Changing a nanobody at its interface with a putative gamma-glutamylcyclotransferase

The target is a putative gamma-glutamylcyclotransferase from Planctomycetia.

Target sequence: MNLFTYGTLMFPEVWQRISIDEFPAQPASLRGYEIYYVKGALYPGIIRTDRDSVVSGLLYVGLDEDTLFELDTYESSFYKRIPVVALTADGTEQECHAYTVPDSRRDLLTDRHWDAVRFRENELEKYLKG

Starting nanobody, numbered sequentially along the chain: EVQLVESGGRLVRTGGSLRLSCAASGDTDSINMVGWFRQAPGKEREVVAEILIDDGTTWHADFVKGRFTISRDNAKNTVYLQMNSLKPEDTAVYYCAAIDKNSYGFKYSHWGQGTQVTVSS

The predicted pose of the binder on its target:
Amino acid sequence: MNLFTYGTLMFPEVWQRISIDEFPAQPASLRGYEIYYVKGALYPGIIRTDRDSVVSGLLYVGLDEDTLFELDTYESSFYKRIPVVALTADGTEQECHAYTVPDSRRDLLTDRHWDAVRFRENELEKYLKG
Amino acid sequence: EVQLVESGGRLVRTGGSLRLSCAASGDTDSINMVGWFRQAPGKEREVVAEILIDDGTTWHADFVKGRFTISRDNAKNTVYLQMNSLKPEDTAVYYCAAIDKNSYGFKYSHWGQGTQVTVSS
């Protein structure tokens, strides 16, 4: 199975705590979603939008069922892992899955966009200690 | 540290009402979210409702929508679950749990010991 990641799972420091296995990953994007902080948290959620919005992330390929179980435990019941189509840098569409926030939980997200560079530079170390 | 203590579980008849309480103590300023969970015999534990402590935003699972209401009283460090129109399938042990501010992932790290709710026909 292939997995599009956009948040904390993009960082090796986070991934390595969840799974000992490594998988090929490449830059990718997901159209039709927006990314926001979860209220009171340093991690984000993505939610479906009618706008022509794009979320940048990483596409991991070839995940096995044991790794998916570990990731589902890390993401918990807050997110729902659903099928999506990611676009790789060469313009190829890739069928995969992503952890998304169901519309019913939109009110648990802020209106503040989450940013991966800010997270890496300012928040990652705090997050790992949390 | 944070401690959570549930209370209010008891036997009620179908159609009845019950209010559960979850009293928090210790470092309650560190709490971001409180959730109510339930676990029936032989079933997986499932989230019933959630509330953000600071702004009062709530979420309820579809299977309880319109019947159960989560609420808070921050002055008393207490979260409630008002349960109306109870059905036999609501019979379960109910737990409250909390997520800390800025936690590593969406993780309920503090759990109460549970309170039994039994709904008879």
């Amino acid at each position: 199975m292939n997995l599009f990641t956009y948040g904390t799972l993009m960082f090796p420091e986070v991934w390595q705590r969840i799974s000992i296995d490594e998988f090929p990953a490449q830059p990718a994007s997901l159209r039709g979603y927006e990314i926001y902080y979860v209220k009171g948290a340093l991690y984000p959620g993505i939610i479906r939008t009618d706008r022509d919005s794009v979320v940048s992330g990483l596409l991991y390929v070839g995940l096995d069922e044991d790794t998916l179980f570990e990731l589902d435990t890390y993401e918990s019941s807050f997110y729902k892992r659903i099928p999506v189509v990611a676009l790789t840098a060469d313009g190829t569409e890739q069928e995969c899955h992503a952890y998304t926030v169901p519309d019913s939980r939109r009110d648990l997200l802020t209106d503040r966009h989450w940013d991966a560079v800010r997270f890496r530079e300012n928040e990652l170390e705090k997050y790992l200690k949390g | 540290e944070v401690q959570l203590v549930e209370s209010g579980g008891r036997l009620v008849r179908t159609g009845g009402s019950l209010r559960l309480s979850c009293a928090a103590s210790g470092d309650t300023d560190s709490i971001n979210m409180v959730g109510w969970f339930r676990q029936a015999p032989g079933k997986e534990r499932e989230v019933v409702a959630e509330i953000l402590i600071d702004d009062g935003t709530t979420w309820h699972a579809d299977f309880v929508k319109g019947r159960f209401t989560i609420s808070r009283d921050n002055a008393k460090n207490t979260v409630y679950l008002q349960m109306n129109s109870l059905k036999p399938e609501d019979t379960a042990v109910y737990y409250c749990a909390a997520i800390d501010k800025n936690s590593y992932g969406f993780k309920y790290s503090h759990w109460g010991q549970g309170t039994q709710v039994t709904v008879s026909s």

All structures and binding changes here are computed rather than measured, reflecting how a prediction model rates each mutant's interface.

1. N102S, in the binder's CDR3 loop, is strongly disfavored by the calculation. Asn102 makes a backbone-to-backbone hydrogen bond with the target's Gly40 and rests against its Leu42 and Lys126. With serine, the model cannot place the binder confidently. Serine has the same backbone atoms to offer, so the likely problem is a side chain too short to support this contact.

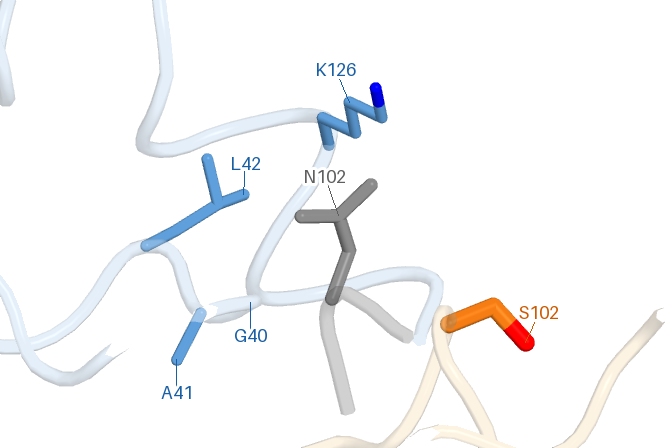
N102S, with the old side chain in gray, the new one in orange and target residues Gly40, Ala41, Leu42 and Lys126 in blue. Throughout, dashed lines are the polar contacts of just the one model drawn; the discussion ignores those that don't recur across predictions.

2. N102Y, at the same position, is favored and becomes the best design so far. Tyrosine keeps the backbone bond and the contacts with the target's Leu42 and Lys126, while adding packing against Gly40 and Ala41. Its broad ring probably covers this target loop more fully than asparagine can.

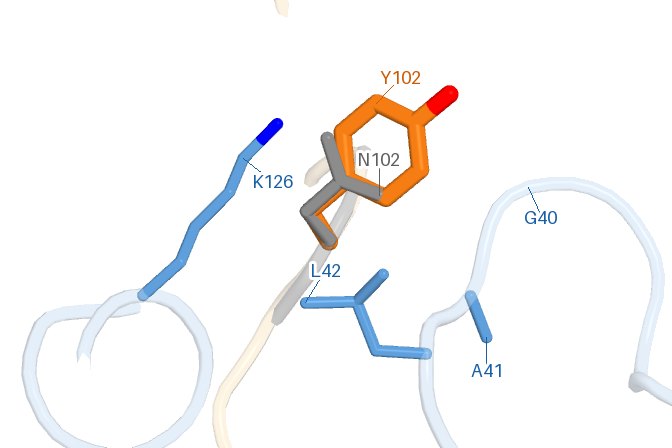
N102Y beside the target's Gly40, Ala41, Leu42 and Lys126.

3. Adding Y108P in CDR3 gives a mutant that the calculation strongly disfavors. The binder's Tyr108 has no consistent contact with the target, yet replacing it leaves no reliable binding arrangement. Contacts do not explain this, though proline's restricted backbone may distort the loop in this sequence.

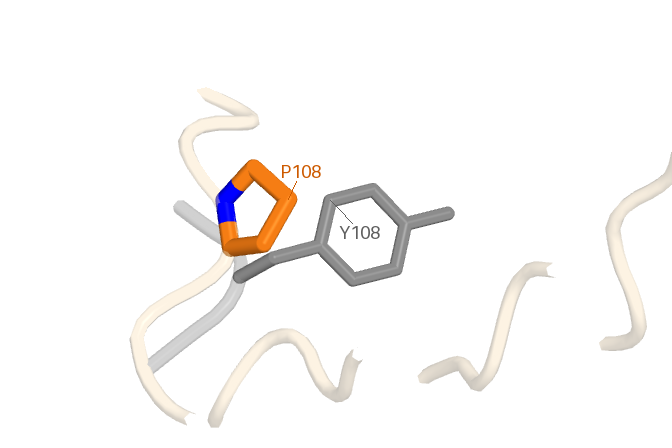
Y108P, with no target residue near enough to draw.

4. T57N, in CDR2, is strongly disfavored. Thr57 hydrogen-bonds to the target's Lys39 and leans on its Asp107, whereas asparagine bonds to Asp107 and the binder shifts. New contacts form elsewhere, but binder Glu50 loses its salt bridge to target Arg105, and binder Tyr102 its backbone bond to target Gly40. Threonine may help hold the whole interface in register.

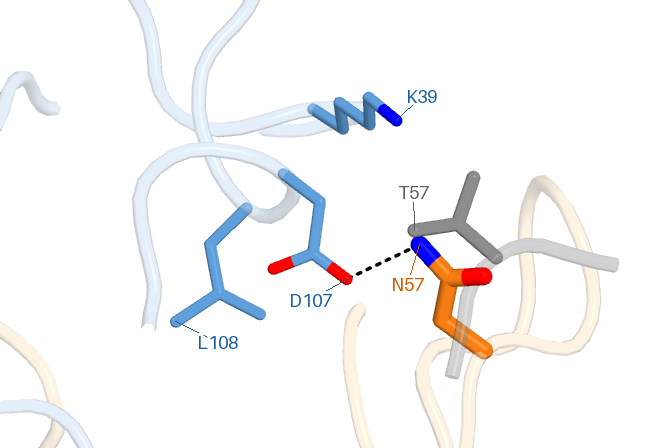
T57N near the target's Lys39, Asp107 and Leu108.

5. E50F in CDR2 and K101T in CDR3 are together strongly disfavored, leaving the binder's placement uncertain. Glu50 pairs with the target's positively charged Arg105, which phenylalanine cannot do by salt bridge, while binder Lys101 only grazes target Gly40. The lost charge pair is the likelier cause, but this mutant does not separate the changes.

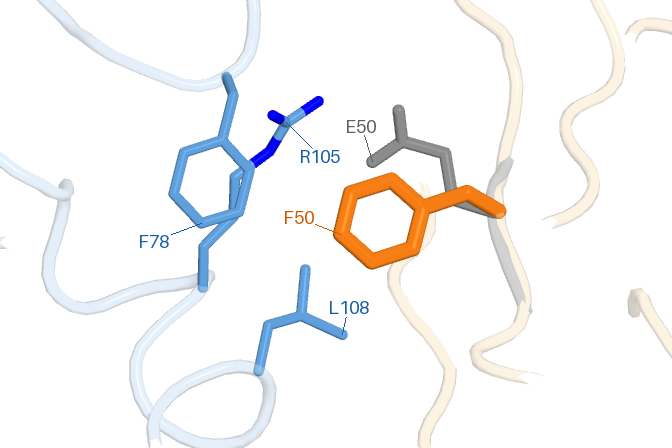
E50F laid onto the earlier design's pose, with target residues Phe78, Arg105 and Leu108.

6. F106P, in CDR3, is favored by the calculation and joins N102Y in the best design so far. Phe106 sits against the target's Tyr43 and Phe78, with a backbone hydrogen bond to its Ser76. Proline retains these and also meets target Glu75 and Tyr79. Its compact ring may settle better among the aromatic side chains while stiffening the loop.

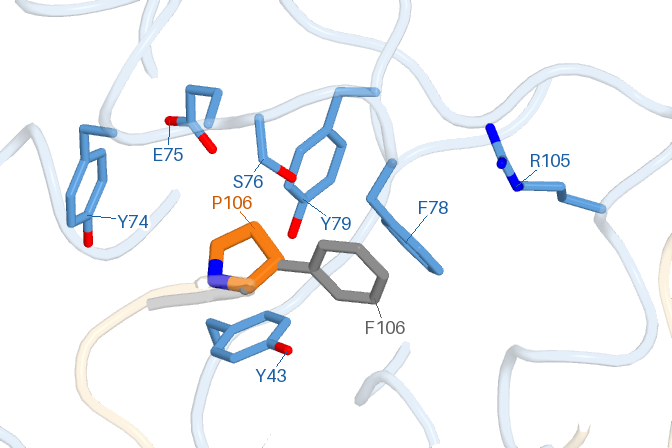
F106P among target residues including Tyr43, Glu75, Ser76, Phe78 and Tyr79.

7. K101H comes out about even and is not kept. The binder's lysine brushes the target's Gly40, and histidine lies more fully against it, but the closer contact brings no clear predicted benefit.

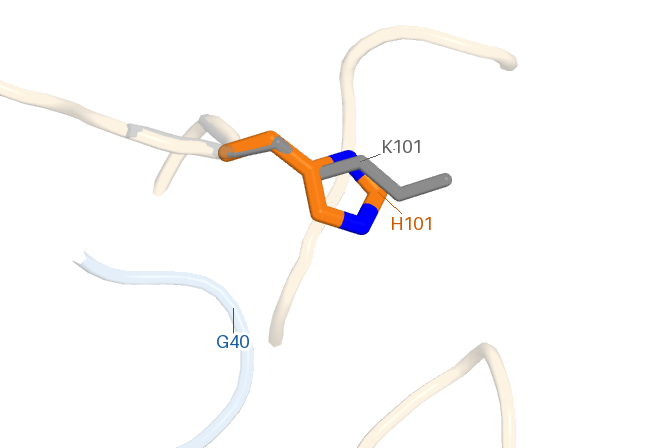
K101H next to the target's Gly40.

8. D100L, also in CDR3, is essentially neutral in the calculation, so the best design so far stays as it is. Neither aspartate nor leucine makes a lasting contact with the target, which may be why trading a charge for a hydrophobic side chain matters so little here.

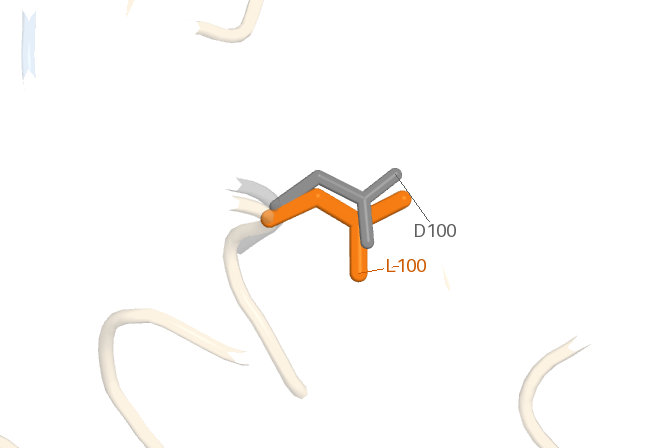
D100L, with no target residue within drawing range.

9. L52I in CDR2, combined with G105F in CDR3, is strongly disfavored. Isoleucine preserves leucine's contacts with the target's Lys39 and Leu108. Phenylalanine, however, trades glycine's backbone hydrogen bond to target Tyr127 for packing against that residue and Tyr74. Nearby, binder Tyr102 loses its packing with target Gly40, Ala41 and Lys126. Bulk at position 105 seems to rearrange CDR3, although L52I could contribute.

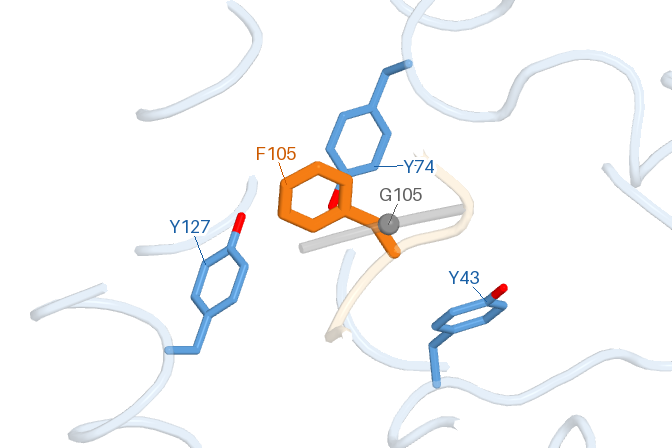
G105F with the target's Tyr43, Tyr74 and Tyr127.

10. This mutant pairs W59H in CDR2 with Y102E, and the calculation strongly disfavors it. Trp59 lies against the target's Ser104 and Arg105 and hydrogen-bonds to the serine; histidine bonds to the arginine instead and touches target Phe78. Glu102 keeps the backbone bond to target Gly40, but of tyrosine's four packing partners only Leu42 remains. The binder's Tyr104 also parts from target Val14. Losing either large aromatic side chain could be responsible.

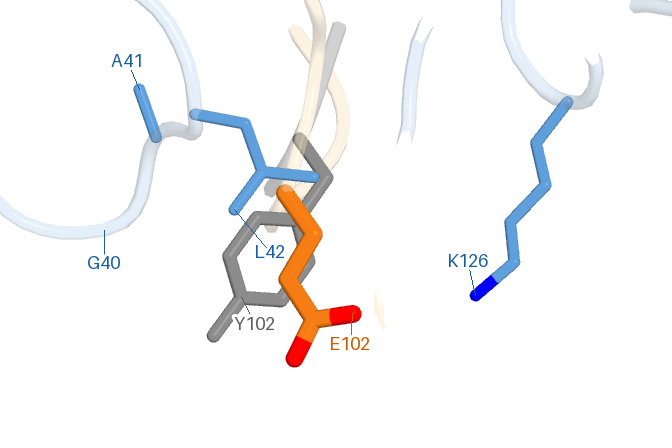
Y102E beside target residues Gly40, Ala41, Leu42 and Lys126.

11. N32S in CDR1, together with the reversal P106F, is strongly disfavored and yields no dependable model of the complex. Asn32 hydrogen-bonds to the backbone of the target's Lys39 and touches its Gly40, a reach serine may lack. Earlier designs dock with Phe106, which casts suspicion on N32S, but that change is not tested alone.

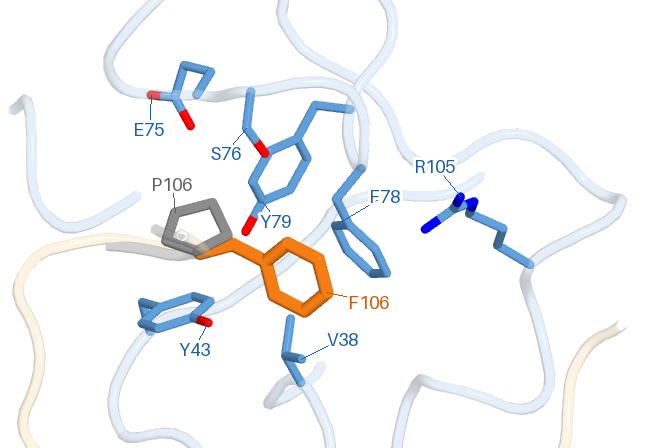
P106F among target residues including Tyr43, Glu75, Phe78 and Tyr79.

12. D100L and Y108P, made together, are favored, and both enter the best design so far. Leu100 still has no steady partner on the target, and Pro108 only skims its Ser76. The neighbors change more: binder Lys107 now rests on target Thr73 and Ser76, while binder Pro106 gives up its backbone bond to Ser76. This suggests a reshaped loop. D100L alone is neutral and Y108P is strongly disfavored in mutant 3, so Pro108 apparently depends on Leu100, Pro106 or both.

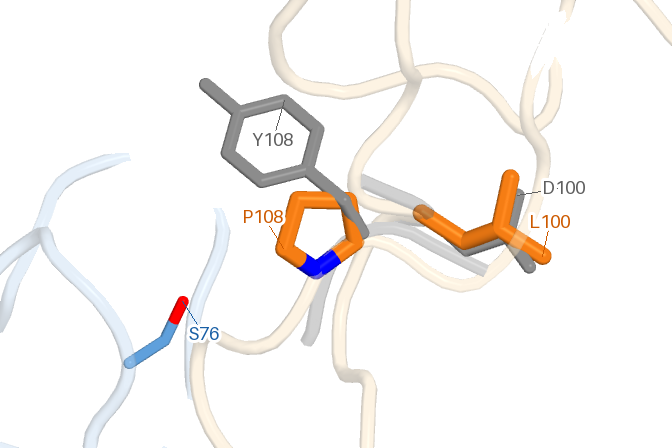
Y108P and D100L, shown with the target's Ser76.

13. W59E is strongly disfavored by the calculation. Glutamate abandons tryptophan's contacts with the target's Ser104, lies against its Ser77 and Phe78, and forms a salt bridge with its Arg105. The binder shifts, breaking the bridge from its own Glu50 to that arginine and the bond from its Thr57 to target Lys39. The new charge pair seems to come at the expense of established interactions.

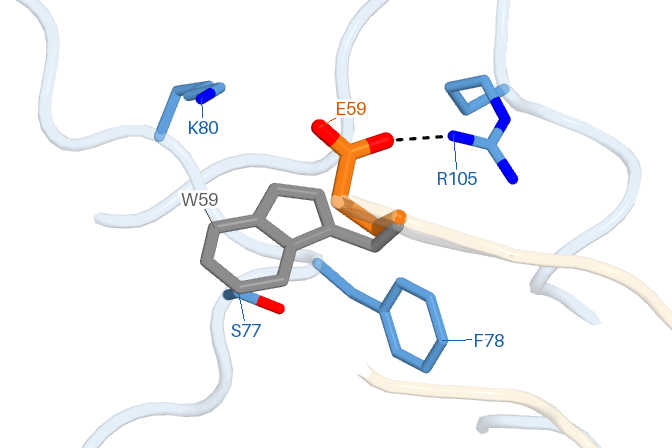
W59E with the old binder laid onto the new pose, near target Ser77, Phe78, Lys80 and Arg105.

14. Pairing L52V with W59E gives a disfavored mutant. Valine, a carbon shorter than leucine, hardly reaches the target's Lys39 and Leu108. Glu59 now touches target Arg105 and Leu108, with neither a salt bridge nor tryptophan's hydrogen bond to target Ser104. The setback is smaller than for W59E alone, perhaps because the binder stays in place.

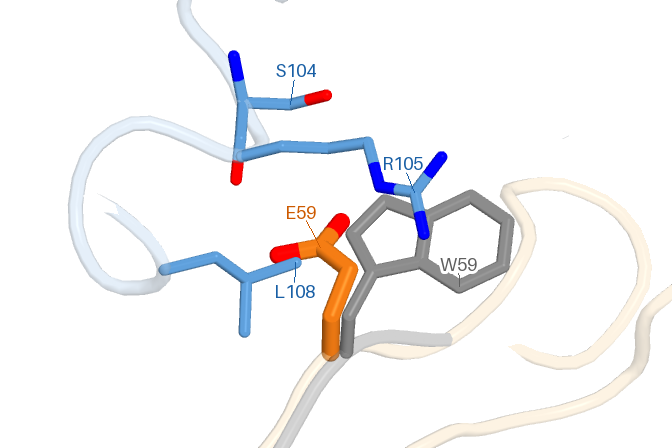
W59E alongside the target's Ser104, Arg105 and Leu108.

15. G105Y is strongly disfavored. Tyrosine presses against the target's Tyr74 and Tyr127, but glycine's backbone bond to the latter disappears, and binder Tyr102 again loses packing with target Gly40, Ala41 and Lys126. A single change thus reproduces the pattern of mutant 9, supporting the idea that a ring fits here only by displacing the loop.

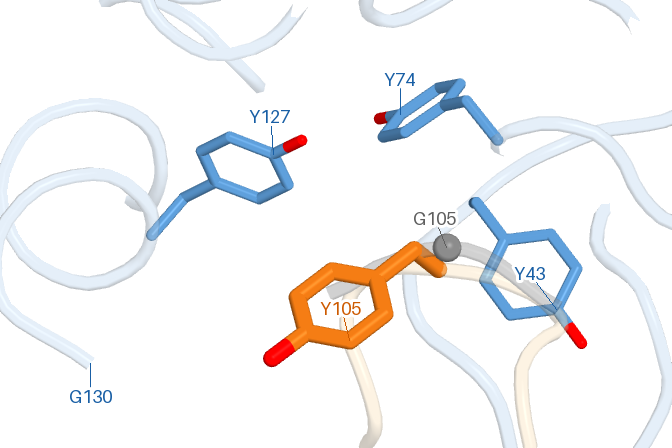
G105Y near the target's Tyr43, Tyr74, Tyr127 and Gly130.

16. With P106R, the calculation strongly disfavors the mutant. Arginine forms hydrogen bonds to the target's Thr8, Tyr74 and Tyr127 and a salt bridge with its Glu75. However, proline's contact with target Phe78 goes, and binder Tyr104 loses its hold on target Val14. The added polar bonds apparently cannot make up for a poorer fit of the loop.

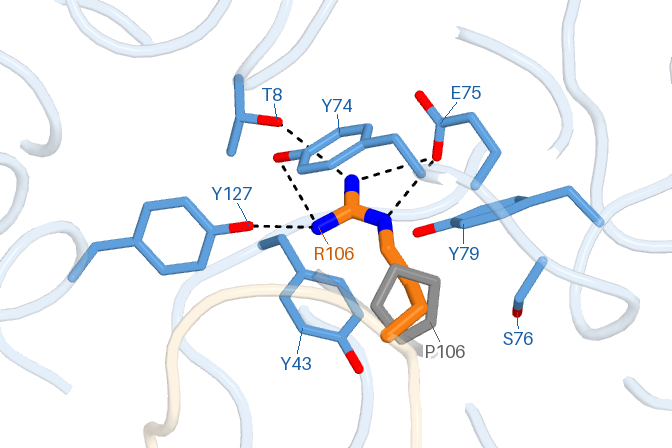
P106R among target residues including Thr8, Tyr74, Glu75 and Tyr127.

17. Y104P, in CDR3, is strongly disfavored. Tyr104 hydrogen-bonds to the backbone of the target's Val14 and nestles among its helical residues Val14, Arg17, Tyr74, Tyr127 and Leu128. Proline reaches only target Tyr127 and Gly130, and binder Lys107 slips off target Ser76. The change probably removes an anchor that relies on both a large ring and a hydroxyl group.

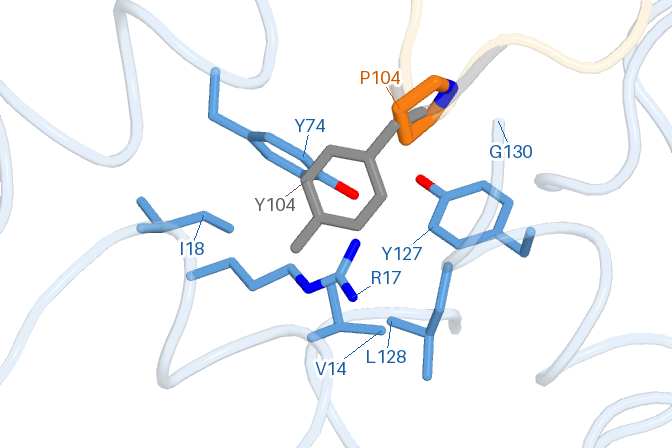
Y104P with target residues including Val14, Arg17, Tyr74, Tyr127 and Leu128.

The best design overall is mutant 12, which carries D100L, N102Y, F106P and Y108P. The calculation strongly favors it over the start, and its interface is confidently predicted.

Final sequence: EVQLVESGGRLVRTGGSLRLSCAASGDTDSINMVGWFRQAPGKEREVVAEILIDDGTTWHADFVKGRFTISRDNAKNTVYLQMNSLKPEDTAVYYCAAILKYSYGPKPSHWGQGTQVTVSS

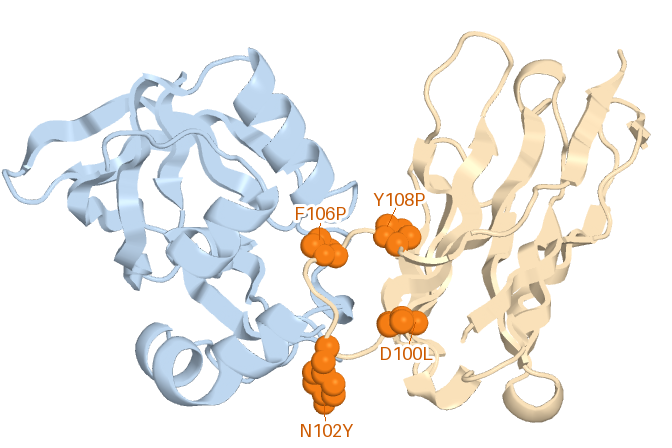
The final complex, with the target in pale blue, the binder in pale orange and side chains that differ from the start as orange spheres.

Against this target, the predictions favor a CDR3 that combines large aromatic residues with compact ones. Binder Tyr102 covers the target loop from Gly40 to Leu42, and binder Tyr104 reaches among the target's helices. Glycine at 105 bonds through its backbone to target Tyr127, while proline at 106 fits against target Tyr43, Phe78 and Tyr79. In that setting, binder Leu100 and Pro108 are favored as a pair, probably through loop shape.

Outside CDR3, the preferred designs engage the target's Lys39 with binder Asn32, Asp55 and Thr57 for polar bonds and Leu52 for packing. They meet the target's Arg105 with an acidic residue at 50 and a tryptophan at 59.

The predictions argue against shrinking the aromatic side chains at 59, 102 or 104, placing a bulky ring at 105, or using arginine at 106 or asparagine at 57. They also favor checking what a new contact displaces, since several mutants gain hydrogen bonds or salt bridges and still fare much worse.